A glutamate projects from a helix of the target, a GntR family transcriptional regulator from Actinomycetes, into a site where charged side chains lie beside patches of leucine and alanine. The binder is a nanobody, numbered sequentially along its chain rather than by an antibody scheme. Every complex here is modelled, and every binding outcome is a prediction drawn from those models, not a measurement.

Target sequence: MVDRSLPLGPYAAVFAPLPAEGRAEAVTRRLGEAIALGLLPDGCMLPHEGDLADRFGVATVTVREALGALREADLIVTRRGRGGGSFVRSPADGGRAAMLARLAHLGLGDLRDLADHYTAISGRCAYLAAERADEDDLTRLHRLAAQRAAPDEPGGIPRLEGNFHLELAAVAQSARLTREEMALQRQAGPLLWLAHAEAGGAAATTAAHERIASAVAGGDPGTARARAEDHVSELFDSVRTLHRHARGSRTRRTP

Starting nanobody, the first lead: EVQLVESGGRLVRTGGSLRLSCAASGFTVSDARMGWFRQAPGKEREVVAAIDGSIGLKWHADFVKGRFTISRDNAKNTVYLQMNSLKPEDTAVYYCAADLGIPFDGEYDYWGQGTQVTVSS

This is the structural model for those sequences.
Amino acid sequence: MVDRSLPLGPYAAVFAPLPAEGRAEAVTRRLGEAIALGLLPDGCMLPHEGDLADRFGVATVTVREALGALREADLIVTRRGRGGGSFVRSPADGGRAAMLARLAHLGLGDLRDLADHYTAISGRCAYLAAERADEDDLTRLHRLAAQRAAPDEPGGIPRLEGNFHLELAAVAQSARLTREEMALQRQAGPLLWLAHAEAGGAAATTAAHERIASAVAGGDPGTARARAEDHVSELFDSVRTLHRHARGSRTRRTP
Amino acid sequence: EVQLVESGGRLVRTGGSLRLSCAASGFTVSDARMGWFRQAPGKEREVVAAIDGSIGLKWHADFVKGRFTISRDNAKNTVYLQMNSLKPEDTAVYYCAADLGIPFDGEYDYWGQGTQVTVSS
């Protein structure tokens, strides 16, 4: 039987350590949002409780409590016995309406700051990756750059973006930049899901990742940075367009 | 403008029941993650219960499980905390909080002024 468990490496942002307060609630929120956004594919098996506890920095009992809440919400199903575990069940609407409302409340200044931060970190990671990548790094980076998402797959673009940019940060060999990238992928993921749910966005993201990886493989730091910055600019142009539409819809809805 | 207004806090006897209300304006509770927190004098604020409006995901802290229940009424744009089997250690100011924000780091950015719950022996 083929093992269907998720590898932890490509999903590092989802399983990044949690702050200490409200730990069970925070685990529940982190996993629930990841499932709702498609960052954890429907039908996949979650890491075992011990692995989750280690990754989140919480007690195993805390993870069990969170998984219980997720089962109650029908976001996972648990099977006992050999080959058992907790399996993801993606909801039908993926929380789209609530995320659009959240976007509508976000200020333009906040979006600009996020885009600027994302651009700075991704550009620098690409630059350093081009200087520091070895052949094993390039193999992994090309594999991630080539990943695809179905045209209408909820959360496909945040998954592609997270996988690629976290690997890019790892190749850059900077723990500080990796922590910043993890935070950016969590902060930007919902916006990217909303903005790029339309057909064609995933293909454009794959193409941009391939261009960046090519520059990294060629050992060209300036080009790698420029391509990363262009990619982020294109992503956030779409987010700003969606933000404008979401604010217009909220205005009509409120008398 | 986002506003959260708690009500319903009062003095009750041990074993009693109480329902707190959080009326929200400036956003729709079904579009947000809402939480109830409490803080006793000199203690750190702690999360009591939470509900994600979009997916209906509910969470209750172990120290209130079986006694407290979070719920909402979307027509009234209101979140509730039903508090049963109250104990003196439940005495605190209870706060309603909302997470509407991007960035998506689990921060509750909007807070009500709080409502006092006092449980007497």

L57H in the binder: predicted to be a far poorer binder than the current lead. In CDR2, L57 rests against target T28 and L75, whereas the histidine candidate finds no reliable placement. A polar ring probably suits this largely nonpolar patch less well than leucine does.

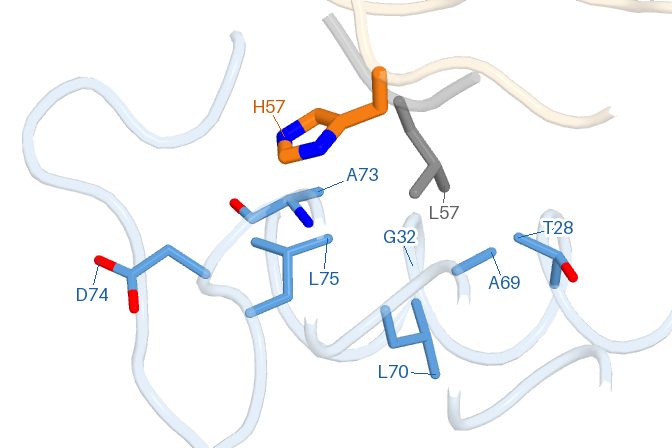
Binder L57H near target T28, L70 and L75, with the old side chain gray, the new one orange and target residues blue. The close-ups each come from a single predicted structure, whose polar contacts are dashed; some don't hold up in repeat predictions, and the text doesn't count them.

The thing to know about R33Q, L57V and L100H together is that they greatly weaken the predicted interaction. In the current lead, R33 of CDR1 forms a salt bridge with that projecting glutamate, target E25. Binder L57 meets target T28 and L75, and L100 of CDR3 leans on target H105. The candidate has no dependable pose, and the blame cannot be divided among its mutations.

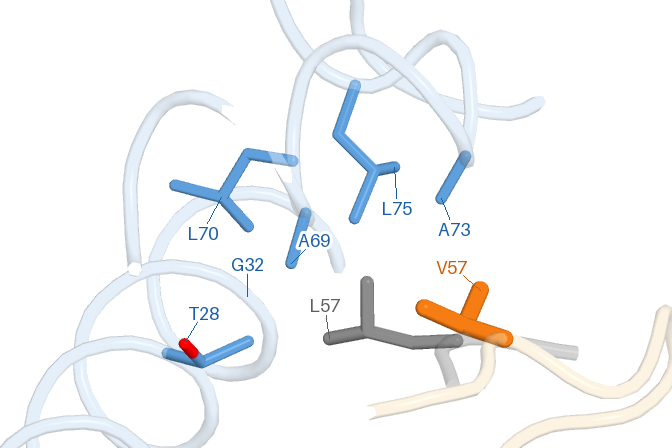
Binder L57V beside target T28, L70 and L75.

Predicted binding verdict, R33A in the binder: much worsened. Alanine can neither pair with target E25 nor reach along target R29, and the model no longer settles on a complex. The arginine's length or charge seems to outweigh the cost of lying near the positive R29.

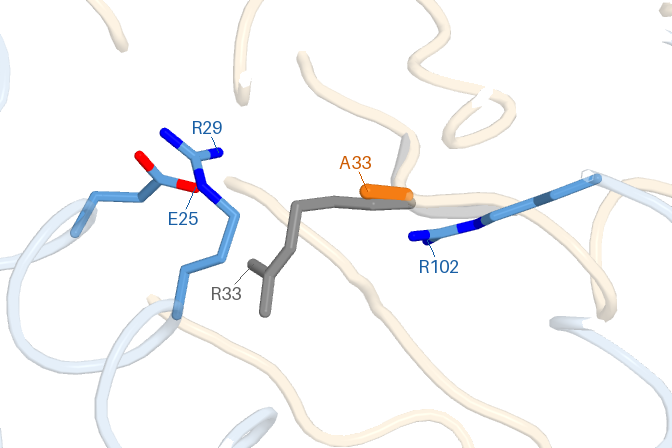
Binder R33A with target E25, R29 and R102.

In the W59H candidate, modelled recognition of the target is improved over the current lead. The CDR2 tryptophan covers target A24 and E25, while histidine keeps only the E25 contact. Elsewhere, binder I55 gains target G32, binder S54 draws back from target A98, and binder R33 loses its salt bridge to E25, so that particular pairing looks dispensable. A smaller, more polar ring may sit more comfortably beside the glutamate. W59H is carried forward.

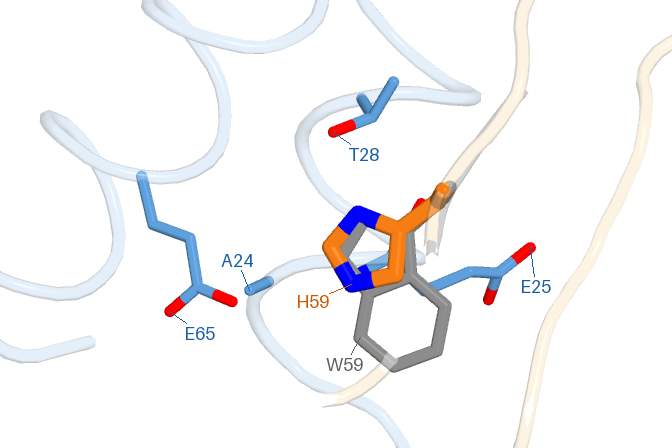
Binder W59H with target A24, E25, T28 and E65.

What happens to predicted binding with L57A is that it drops sharply. Binder L57 now nestles among target T28, L70 and L75, and trimming it to a methyl group leaves no credible pose. Taken with L57H, this suggests the patch needs both bulk and nonpolar character.

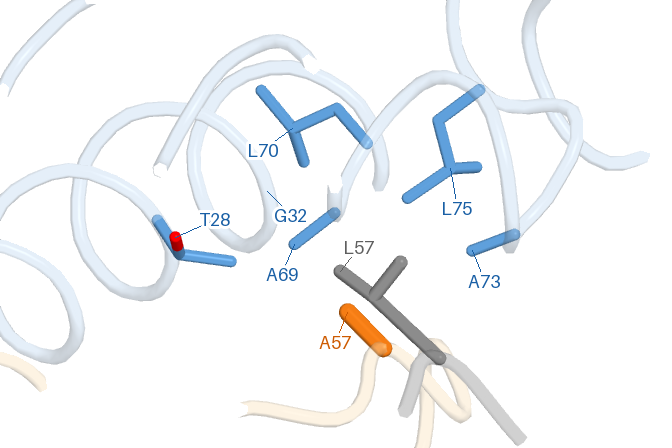
Binder L57A facing target T28, L70 and L75.

In the computed complex, F104Y appears to compromise binding. F104 in CDR3 lies against target R30, E33, A34 and L39, with a backbone hydrogen bond to E33. Tyrosine trades these for a backbone hydrogen bond to target R29 as the pose shifts. Binder R33 regains its salt bridge to target E25, but binder L57 leaves target L75 and binder D99 loses a salt bridge to target R102. The pocket may have no good place for the added hydroxyl.

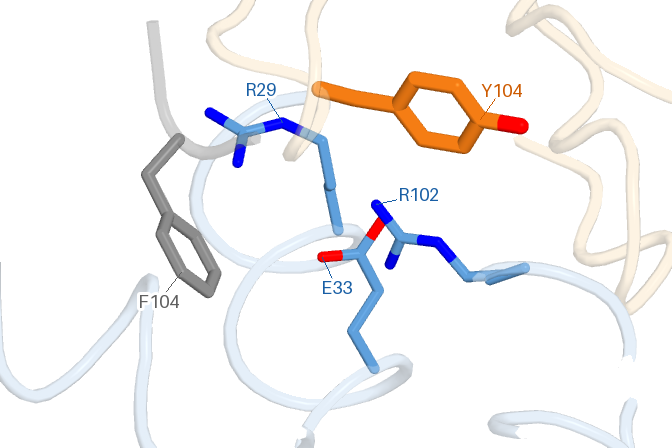
Binder F104Y with target R29, E33 and R102.

F27S, G101D and F104Y in the binder: expected to bind far more poorly than the current lead. F27 in CDR1 only grazes target H105 and T254, while G101 in CDR3 has a backbone hydrogen bond to target R102. No trustworthy complex emerges to show the new contacts. F104Y is already unfavorable alone, and the shares of the other two mutations remain unknown.

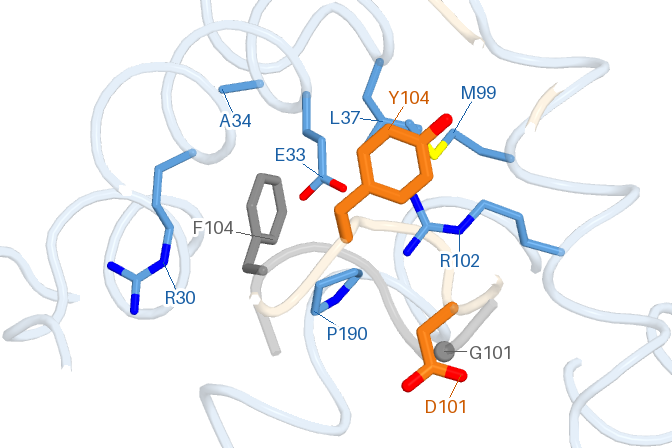
Binder F104Y and G101D among target R30, E33, A34 and R102.

The thing to know about F27N, H59N and F104Y is that, in the model, they severely weaken the interaction. They alter the binder's light touch on target H105 and T254, its ring against target E25, and its phenyl group beside target A34. The candidate cannot be placed with confidence, and with tyrosine present again, neither asparagine can be judged separately.

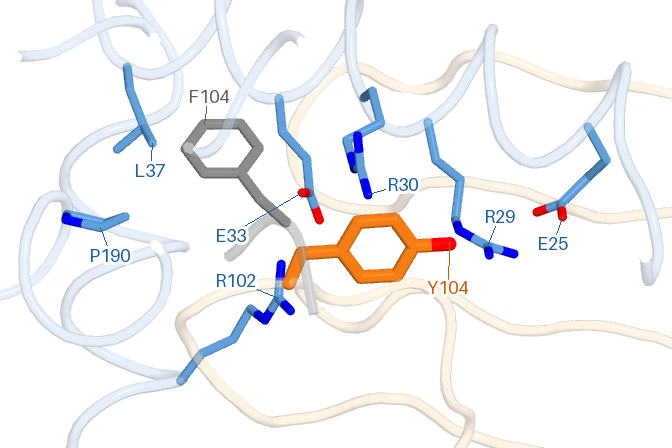
Binder F104Y near target R29, R30, E33 and L37.

Computed binding verdict, H59L, L100Y and P103V in the binder: greatly worsened. In the current lead, H59 meets target E25, L100 meets target H105, and P103 of CDR3 sits on target L37 and M99. Leucine could be a poor neighbor for the glutamate, and valine could reshape the loop, but without a convincing pose both ideas are conjecture.

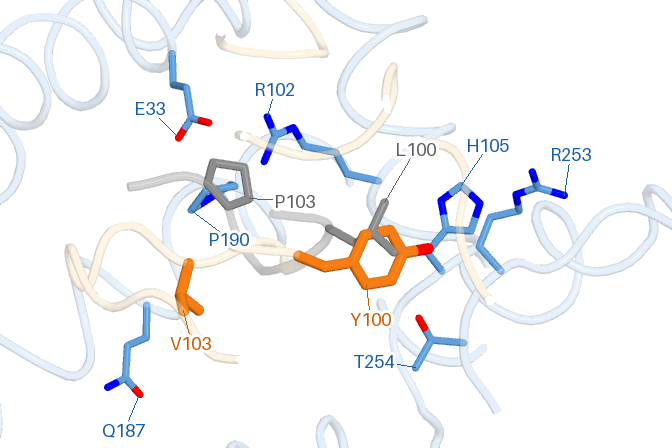
Binder P103V and L100Y with target E33, R102, H105 and Q187.

In the F104D candidate, predicted recognition of the target is far poorer than in the current lead. A short carboxylate replaces the ring that meets target A34 and L39, and no well-defined complex results. Lost nonpolar surface and a negative charge near target E33 are plausible causes.

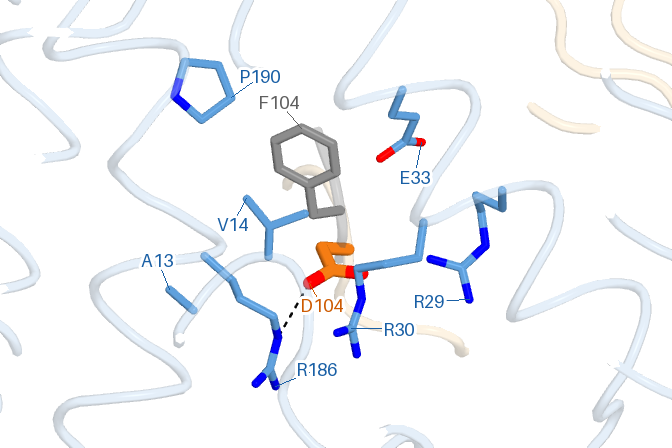
Binder F104D with target V14, R30, E33 and R186.

What happens to modelled binding with I102W is that it goes down. I102 in CDR3 touches target L106, and tryptophan extends that reach to target M99, R102 and L191. The pose shifts, however: binder D31 moves from target A101 to H105, and binder L57 comes off target L75. As with F104Y, recovering the salt bridge between binder R33 and target E25 does not compensate. The larger ring may gain its local contacts at the expense of fit elsewhere.

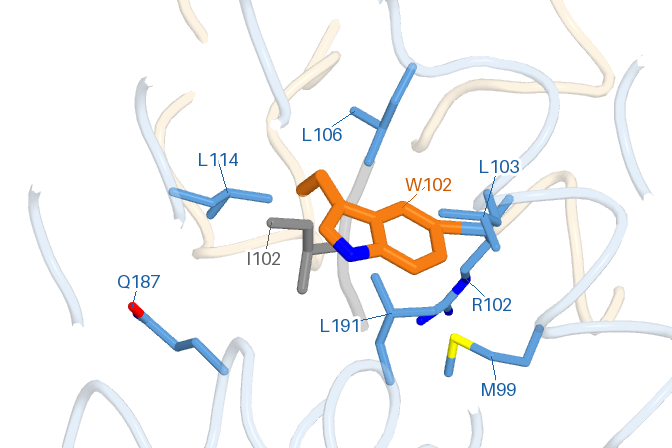
Binder I102W among target M99, R102, L106 and L191.

By prediction, the combination of S54D, I55L and P103G appears to compromise binding badly. In CDR2, S54 just brushes target A36 and A98, and I55 fits against target G32, A36 and L75. Binder P103 rests on target L37 and M99. The candidate's placement is too uncertain to read. Aspartate near target E33 might be repelled, though no mutation is isolated here.

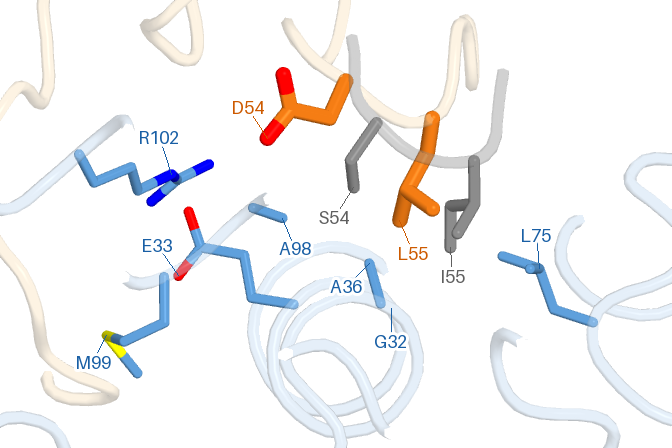
Binder I55L and S54D with target G32, E33, A36, L75 and A98.

P103N, F104M and Y108R in the binder: predicted to be a much poorer binder than the current lead. These CDR3 mutations remove the proline and phenyl rings lying around target L37 and L39, and add charge at binder position 108, which has no consistent target partner. With no reliable pose, their effects cannot be untangled.

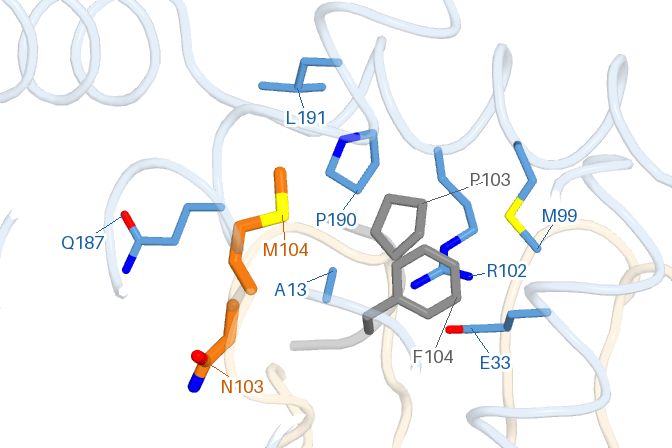
Binder F104M and P103N near target E33, M99, Q187 and P190.

The thing to know about Y108F is that it sharply weakens the computed interaction. Only a hydroxyl is removed, yet the model cannot place the candidate securely. The current lead's contacts do not explain this, since Y108 holds no lasting contact there. Its hydrogen bond to target E25 in the starting design offers a possible clue.

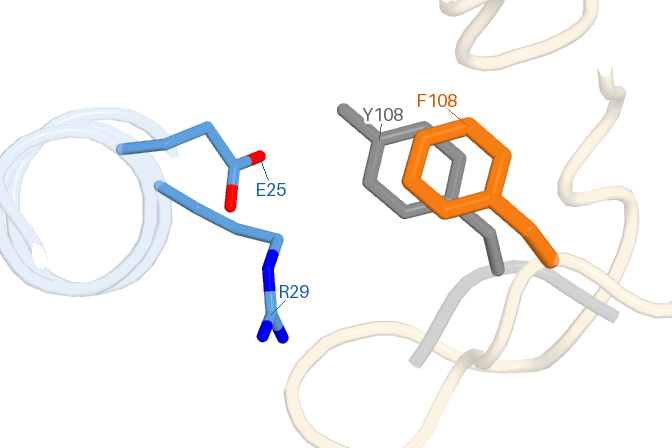
Binder Y108F beside target E25 and R29.

Predicted binding verdict, D31N, S54M and P103G in the binder: greatly improved. D31 in CDR1 touches target A101 and pairs with target R253, whereas asparagine has a backbone hydrogen bond to target R102. Where binder S54 hardly reaches the surface, methionine lies across target E33, L37 and M99. Binder G103 gives up proline's contacts with L37 and M99 and makes a main-chain to main-chain hydrogen bond with target Q187.

Elsewhere, framework V47 meets target R23 and E25, and binder H59 gains a hydrogen bond to target T28. Binder I55 leaves target G32, and binder D99 loses both its salt bridge to target R102 and its like-charge encounter with target E33. Methionine may take over the patch that proline vacates while glycine lets CDR3 resettle. No single mutation can be credited, and P103G also occurs in a much poorer candidate. All three are carried forward.

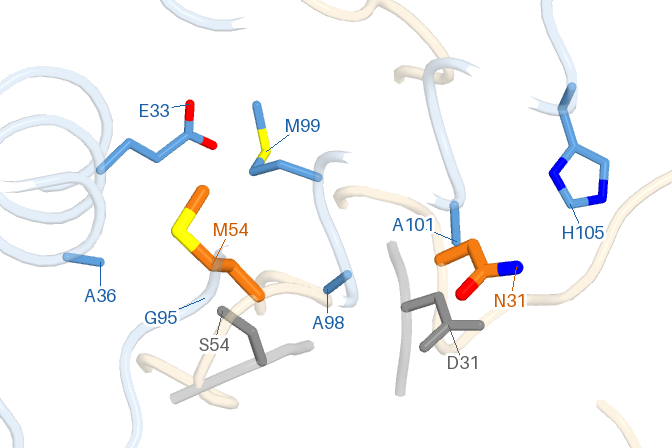
Binder S54M and D31N with target E33, A98, M99 and A101.

The best design overall carries D31N, S54M, W59H and P103G. It is predicted to bind far better than the start, with moderate confidence in the modelled interface.

Final nanobody: EVQLVESGGRLVRTGGSLRLSCAASGFTVSNARMGWFRQAPGKEREVVAAIDGMIGLKHHADFVKGRFTISRDNAKNTVYLQMNSLKPEDTAVYYCAADLGIGFDGEYDYWGQGTQVTVSS

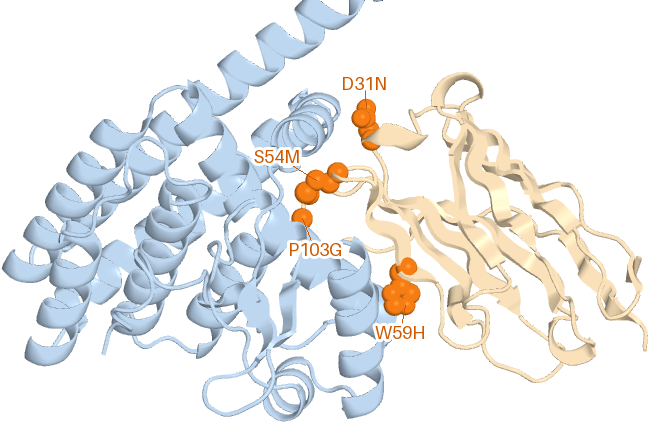
The whole final complex, with the target pale blue, the binder pale orange and side chains that differ from the start as orange spheres.

The predictions favor nonpolar anchors in both CDR2 and CDR3. Binder position 57 prefers leucine against target T28 and L75. Position 104 prefers phenylalanine, which ends up in a pocket lined by target Y11, V14, A34, L37 and L39, and position 102 does better with isoleucine than tryptophan. Binder N31, M54 and G103 are favored as a set.

Around these anchors, the models favor polar partners for the target's charges: binder H59 hydrogen-bonds to target T28 and E65, binder Y108 to target E25, and binder R33 pairs with target E33. Binder D99 and D105 form salt bridges with target arginines, though neither is tested by mutation. The changes to avoid, by prediction, are a small or polar residue at 57, a hydroxyl or negative charge at 104, tryptophan at 59 or 102, truncation of R33, and loss of the Y108 hydroxyl.